Biochemist: The target is an NADPH-dependent FMN reductase-like domain-containing protein.

Target sequence: MANILATAGSNSSTSINFELVRYTVSLIEGHQVETRDLSKEDFPMYSKDLEDAHGIPPGIEGLHKRLREADGLVLSVNEHNGNPSAFTKNLLDWLSRKDRKFLEGLPILLLSASGGKRGAQSSREVVAKMITRFGAEVAAQWSLPSYYDNFDPEKGITDPELLEDHGRALDTFLAKL

Starting minibinder: SIKMTEKDKKMLEAVKEEMEAALKNGLSSKAHEAVMAKLEAKGLLDDDEDSADVFMRLYLLAKQ

Predicted structure:
């Protein structure tokens, strides 16, 4: 039985990536899962001046502690301009100032979703490289394309092939715990 | 419960027919595209790469 942290890299209060996280978590049995809605968290924009004046924000300290205590992470990221959102980038920047290897040894299921055909794959690929730099093991990666054709908030993934592929990514991640 | 802003009200009025169809027929890429196209035609669509999240917001507001 592992401790899993699950969150979306998005500060949208109606994030489709957070919906994918909740669905993914609903399929996990035999583990303790903490699902965090980061849209309710307030992290100031990183700057060296802010760090020098005030240190690491308490919210970043708290999240760092939870990440270091976790046995696995489920993370789904949105995409702005082919990259992770400024929110997600800022979060990772602050955490890296607290601890350069803040994801050391942590297996990660890295997901993304969008309304488009690529399912935010470009952002997911950028994040995959970043989190590996921070010490993570990307146990599995997967993207949900065309969210409104392939996902229902009450039923989850509706396309049989996408459902099977998501399940394989999830199973691969769970095997690393 | 999502609080409706003045911007939300304006958008929902502009896409009333498209959103009524979405509520009746369910969420789909067709509904998403129709709503976003109407907002663009009315000059109410910001160039926002979170359009899928905006559509979800409007759908939930209309449904409540």

Structural biologist: Every structure and outcome here reflects how a prediction sees the interface, not a laboratory measurement.

Biochemist: With the starting binder as the reference, what do Asp53 to Pro and Phe55 to Ser do?

Structural biologist: They are predicted to weaken binding. In helix 3, Asp53 hydrogen-bonds to target Ser12 and the Ile16 backbone, while Phe55 rests against target Tyr148. The mutant has no reliable placement. Lost hydrogen bonds, lost packing or a proline-distorted helix could each be responsible.

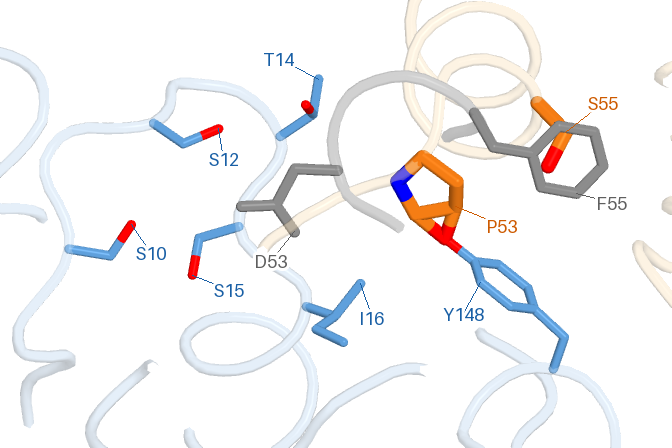
Asp53 to Pro and Phe55 to Ser near target Ser12, Ile16 and Tyr148, with old side chains gray, new ones orange and target residues blue. These views use one predicted model apiece and draw its polar contacts as dashes; the discussion ignores those that don't recur across predictions.

Biochemist: What about binder Leu27 to Tyr?

Structural biologist: This mutant is expected to be a weaker binder. The loop leucine touches target Tyr148, and with tyrosine the docking becomes uncertain. The larger ring may fit poorly in this sequence context.

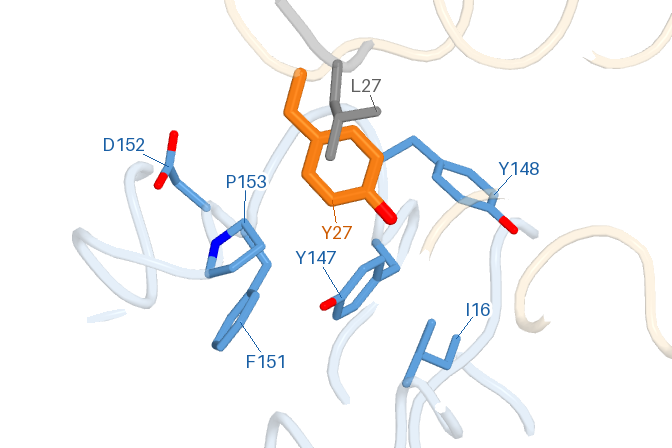
Leu27 to Tyr near target Tyr148, Phe151 and Pro153.

Biochemist: And Met56 to Glu, in helix 3?

Structural biologist: That is predicted to destabilize the complex. Methionine lies against target Thr14 and Tyr148, whereas the mutant finds no dependable position. A charge probably suits this partly nonpolar patch badly.

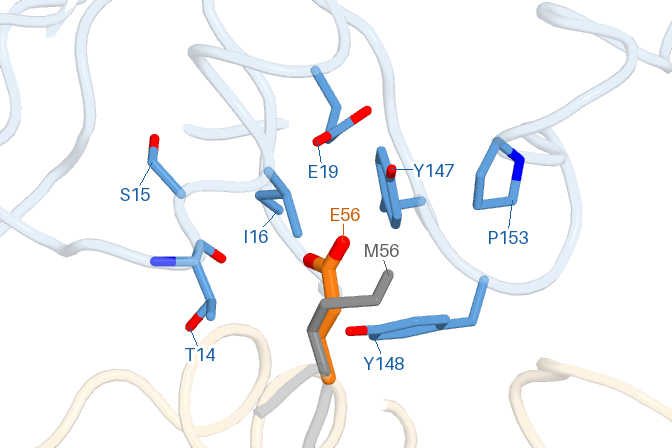
Met56 to Glu, overlaid on the reference pose, near target Thr14, Glu19 and Tyr148.

Biochemist: How does His32 to Tyr fare, in helix 2?

Structural biologist: It is computed to be favorable and becomes the reference. Histidine touches target Tyr148; tyrosine keeps that contact and also reaches target Gly115, so its longer side chain may fill the space better.

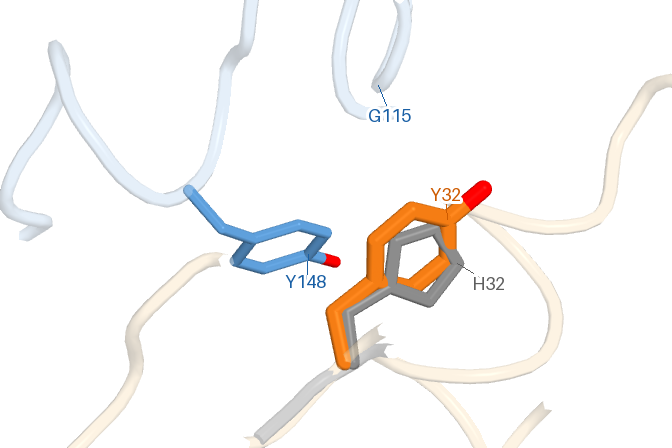
His32 to Tyr beside target Gly115 and Tyr148.

Biochemist: What of Asp48 to Pro with Ala52 to Arg?

Structural biologist: The pair is predicted to weaken binding, and no clear binding mode emerges. Loop residue Asp48 has no steady target contact, but Ala52, in helix 3, sits against target Ile16 and hydrogen-bonds through its backbone to target Tyr148. Arginine may crowd that spot, though proline could also contribute.

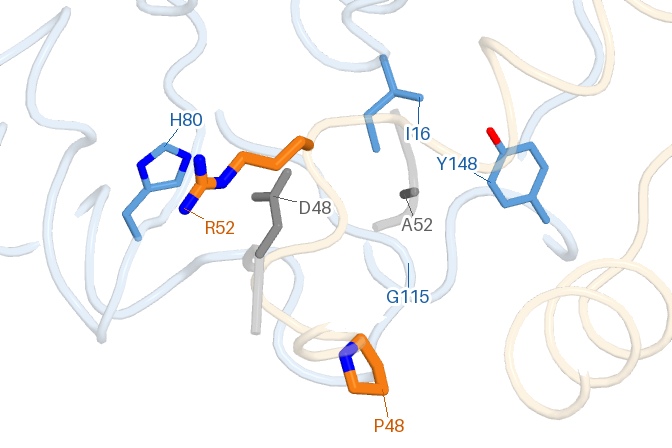
Ala52 to Arg and Asp48 to Pro, overlaid on the reference pose, with target Ile16, His80 and Tyr148.

Biochemist: Suppose Leu27 to Tyr comes with Glu49 to Lys.

Structural biologist: This mutant is expected to be a stronger binder, and both loop mutations are kept. Tyr27 touches target Tyr148 and Pro153, as leucine does by this stage. Lys49 retains glutamate's contact with target His80 but loses its packing and hydrogen bond with target Asn81. Since Tyr27 alone is unfavorable in the starting binder, the difference may come from Lys49, the inherited Tyr32, or both.

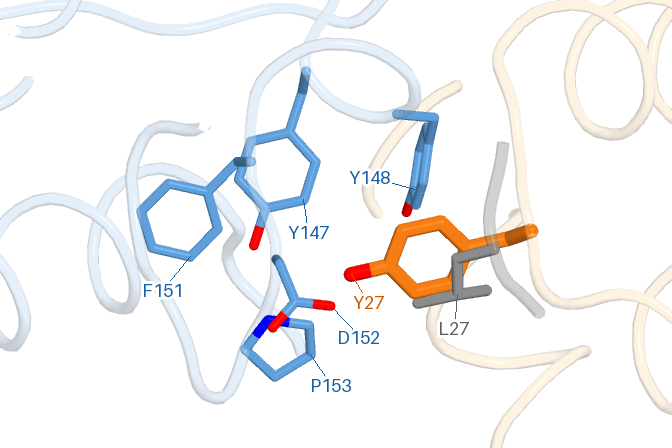
Leu27 to Tyr with target Tyr148, Phe151 and Pro153.

Biochemist: What does Met56 to Leu do?

Structural biologist: It is predicted to stabilize the complex and joins the reference. Leucine trades packing against target Tyr148 for Ile16, keeping the Thr14 contact and the backbone hydrogen bond to Tyr148. Binder Arg57 also gains a hydrogen bond to target Ser13. A branched, nonpolar side chain seems to fit better than flexible methionine or charged glutamate.

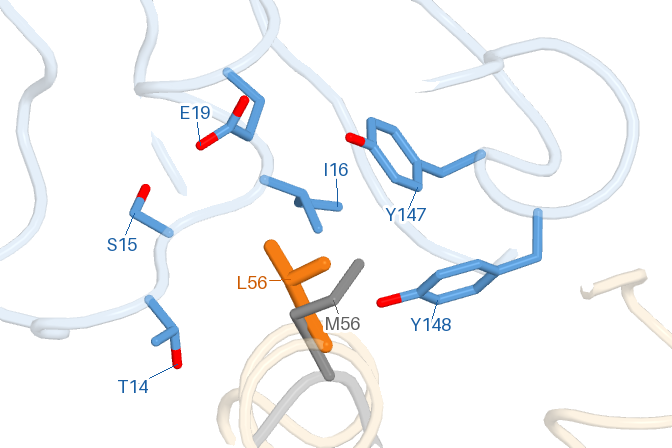
Met56 to Leu among target Thr14, Ile16 and Tyr148.

Biochemist: And Tyr32 to Phe, Lys49 to Glu and Ala52 to Pro together?

Structural biologist: They are computed to be strongly unfavorable. Phe32 and Pro52 preserve their predecessors' contacts, but position 49 lets go of target His80, and binder Asp50 loses its hydrogen bond to that histidine. A looser grip there may matter, though no single mutation can be blamed.

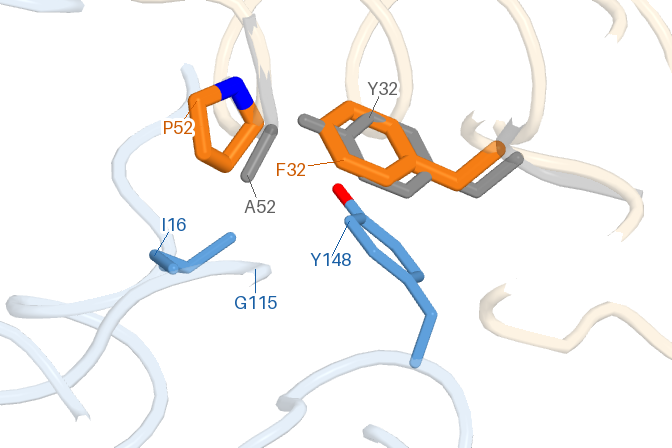
Ala52 to Pro and Tyr32 to Phe near target Ile16, Gly115 and Tyr148.

Biochemist: What about Ser28 to Asn, in the loop before helix 2?

Structural biologist: It is predicted to weaken binding greatly. Serine grazes target Tyr148 and Asp149, and asparagine only Tyr148. Farther away, binder Asp53 loses its hydrogen bonds to target Ser12 and Thr14, suggesting an indirect shift in how the binder sits.

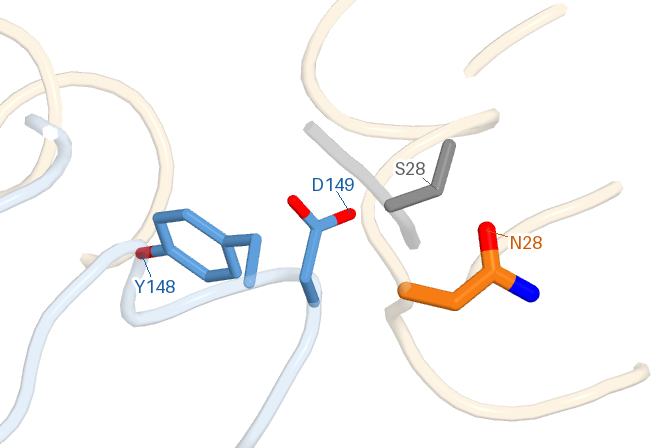
Ser28 to Asn beside target Tyr148 and Asp149.

Biochemist: How does Ala52 to Gln fare?

Structural biologist: This mutant is expected to be a much weaker binder. Glutamine keeps alanine's contacts, reaches target Ser114 and hydrogen-bonds to the target's Gly115 backbone, while binder Lys63 gains a salt bridge with target Glu154. Yet binder Asp53 loses its backbone hydrogen bond to target Thr14. The extra bulk may displace helix 3, costing more than the new contacts return.

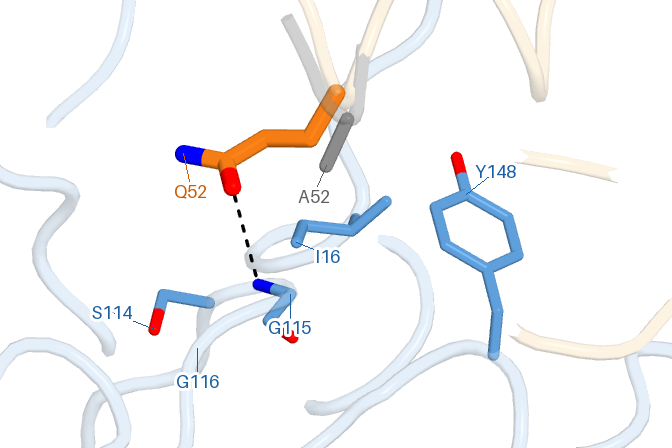
Ala52 to Gln among target Ile16, Ser114, Gly115 and Tyr148.

Biochemist: And Asp50 to Tyr, in the loop before helix 3?

Structural biologist: That is predicted to destabilize the complex severely. In the reference, Asp50 hydrogen-bonds to target Asn78 and His80; the mutant cannot be placed with confidence. A bulky ring probably cannot replace a small carboxylate at this polar site.

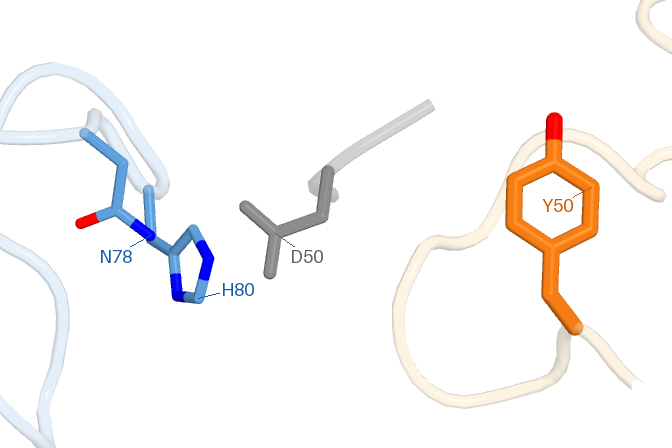
Asp50 to Tyr, overlaid on the reference pose, near target Asn78 and His80.

Biochemist: What does Tyr32 to Phe do by itself?

Structural biologist: It is computed to be highly unfavorable. The ring still meets target Tyr148 and touches Gly115 too, but binder Asp50 loses its hold on target Asn78 and His80. The tyrosine hydroxyl shows no hydrogen bond to the target, so it may help by positioning the Asp50 loop.

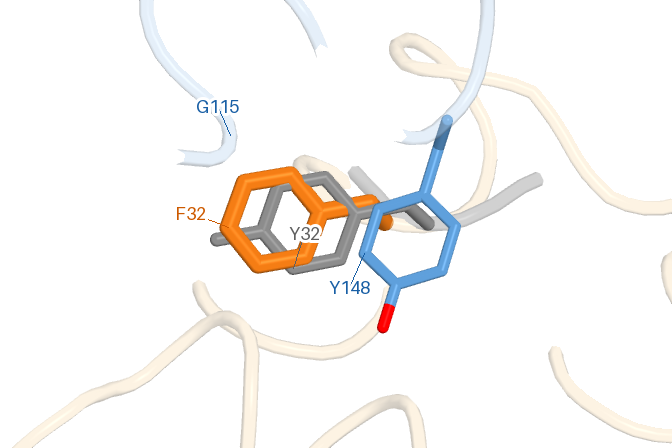
Tyr32 to Phe beside target Gly115 and Tyr148.

Biochemist: What about Asp46 to Glu?

Structural biologist: It is predicted to strengthen binding and is carried forward. This loop residue grows longer and keeps its charge, but neither version steadily touches the target, so the contacts leave the gain unexplained.

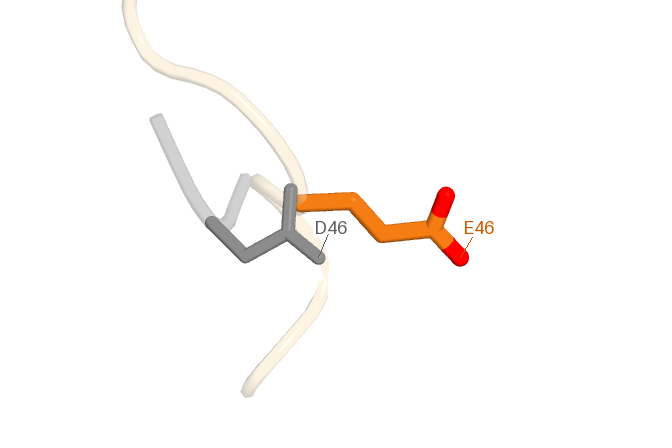
Asp46 to Glu, with no target residue close enough to draw.

Biochemist: And Ile2 to Leu, Ala22 to Val and Ser28 to Asn?

Structural biologist: Together they are predicted to stabilize the complex, and all enter the reference. Near the binder's N-terminus, Leu2 settles against target Thr14, which isoleucine only brushes. Position 22, in helix 1, has no steady target contact either way, and Asn28 grazes target Tyr148 and Asp149 as serine does. Leu2 may help, but it is not tested separately, and Asn28's earlier penalty appears to depend on context.

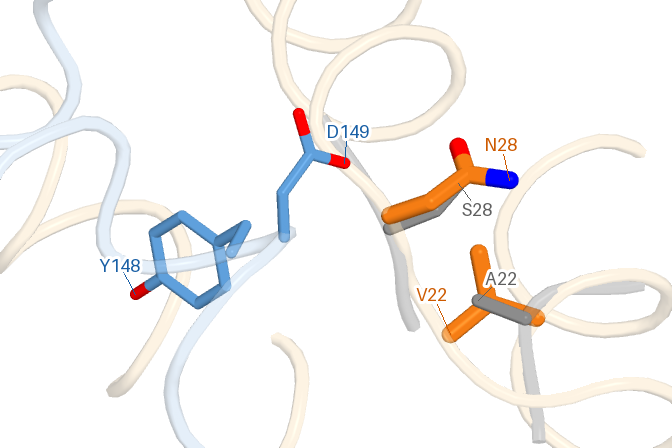
Ser28 to Asn and Ala22 to Val, with target Tyr148 and Asp149.

Biochemist: What of Asn28 to Arg, Lys49 to Ile and Ala52 to Thr?

Structural biologist: This mutant is expected to be a far weaker binder, with no trustworthy docking. In the reference, Asn28 only skims the target, Lys49 touches target His80 and Ala52 nestles against target Ile16. Crowding by threonine would fit the other results at position 52, but the effects cannot be separated.

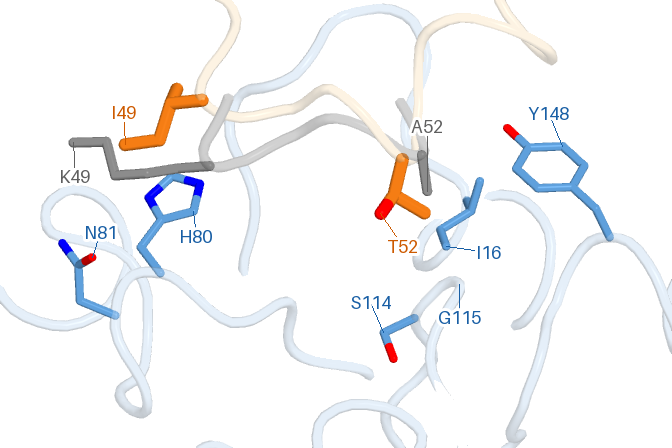
Ala52 to Thr and Lys49 to Ile near target Ile16, His80 and Tyr148.

Biochemist: How about Tyr27 to Asn, Ser29 to Ala and Asp53 to Glu?

Structural biologist: They are predicted to weaken binding sharply, leaving the binder's position unresolved. In the reference, Tyr27 lies against target Tyr148 and Pro153 and hydrogen-bonds to the Phe151 backbone. Ser29, in helix 2, hydrogen-bonds to target Asp149, and Asp53 grips target Ser12, Thr14 and Ile16. Losing the ring, removing serine's hydroxyl or lengthening the acid could each hurt.

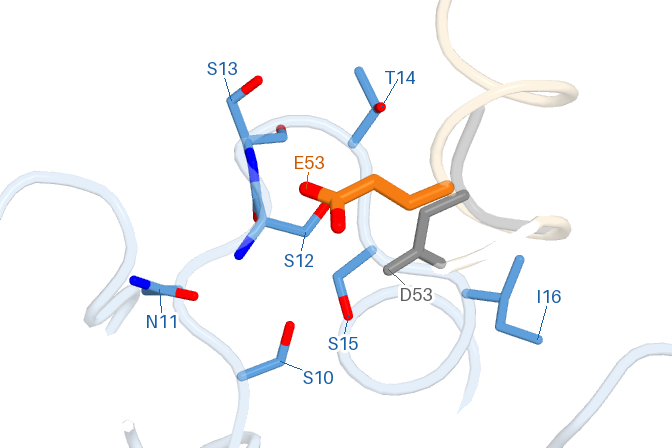
Asp53 to Glu, overlaid on the reference pose, near target Ser12, Thr14, Ser15 and Ile16.

Biochemist: Which design is best overall?

Structural biologist: The reference carrying Leu2, Val22, Tyr27, Asn28, Tyr32, Glu46, Lys49 and Leu56. It is expected to be a much stronger binder than the start, and its interface is confidently predicted.

Final sequence: SLKMTEKDKKMLEAVKEEMEAVLKNGYNSKAYEAVMAKLEAKGLLEDDKDSADVFLRLYLLAKQ

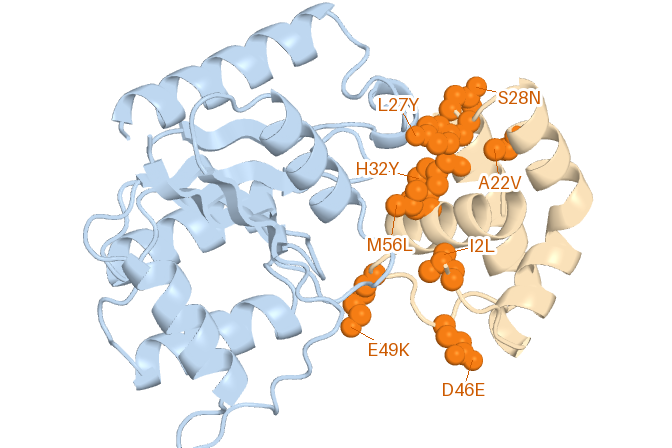
The final complex, with the target pale blue, the binder pale orange and side chains that differ from the start as orange spheres.

Biochemist: So what does this target want from a binder?

Structural biologist: The predictions favor aromatic rings around target Tyr148, supplied by binder Tyr27, Tyr32 and Phe55, with the hydroxyl kept at position 32. They favor short polar anchors: binder Asp53 at target Ser12 through Ile16, Asp50 at target His80 and Ser29 at target Asp149, although only Asp50 is tested alone. Target Thr14 and Ile16 appear to suit nonpolar partners, particularly the binder's Leu56 and small Ala52.

They disfavor enlarging binder position 52, putting an acid at 56 or a bulky ring at 50, and mutations elsewhere that loosen either aspartate anchor, even when new contacts appear.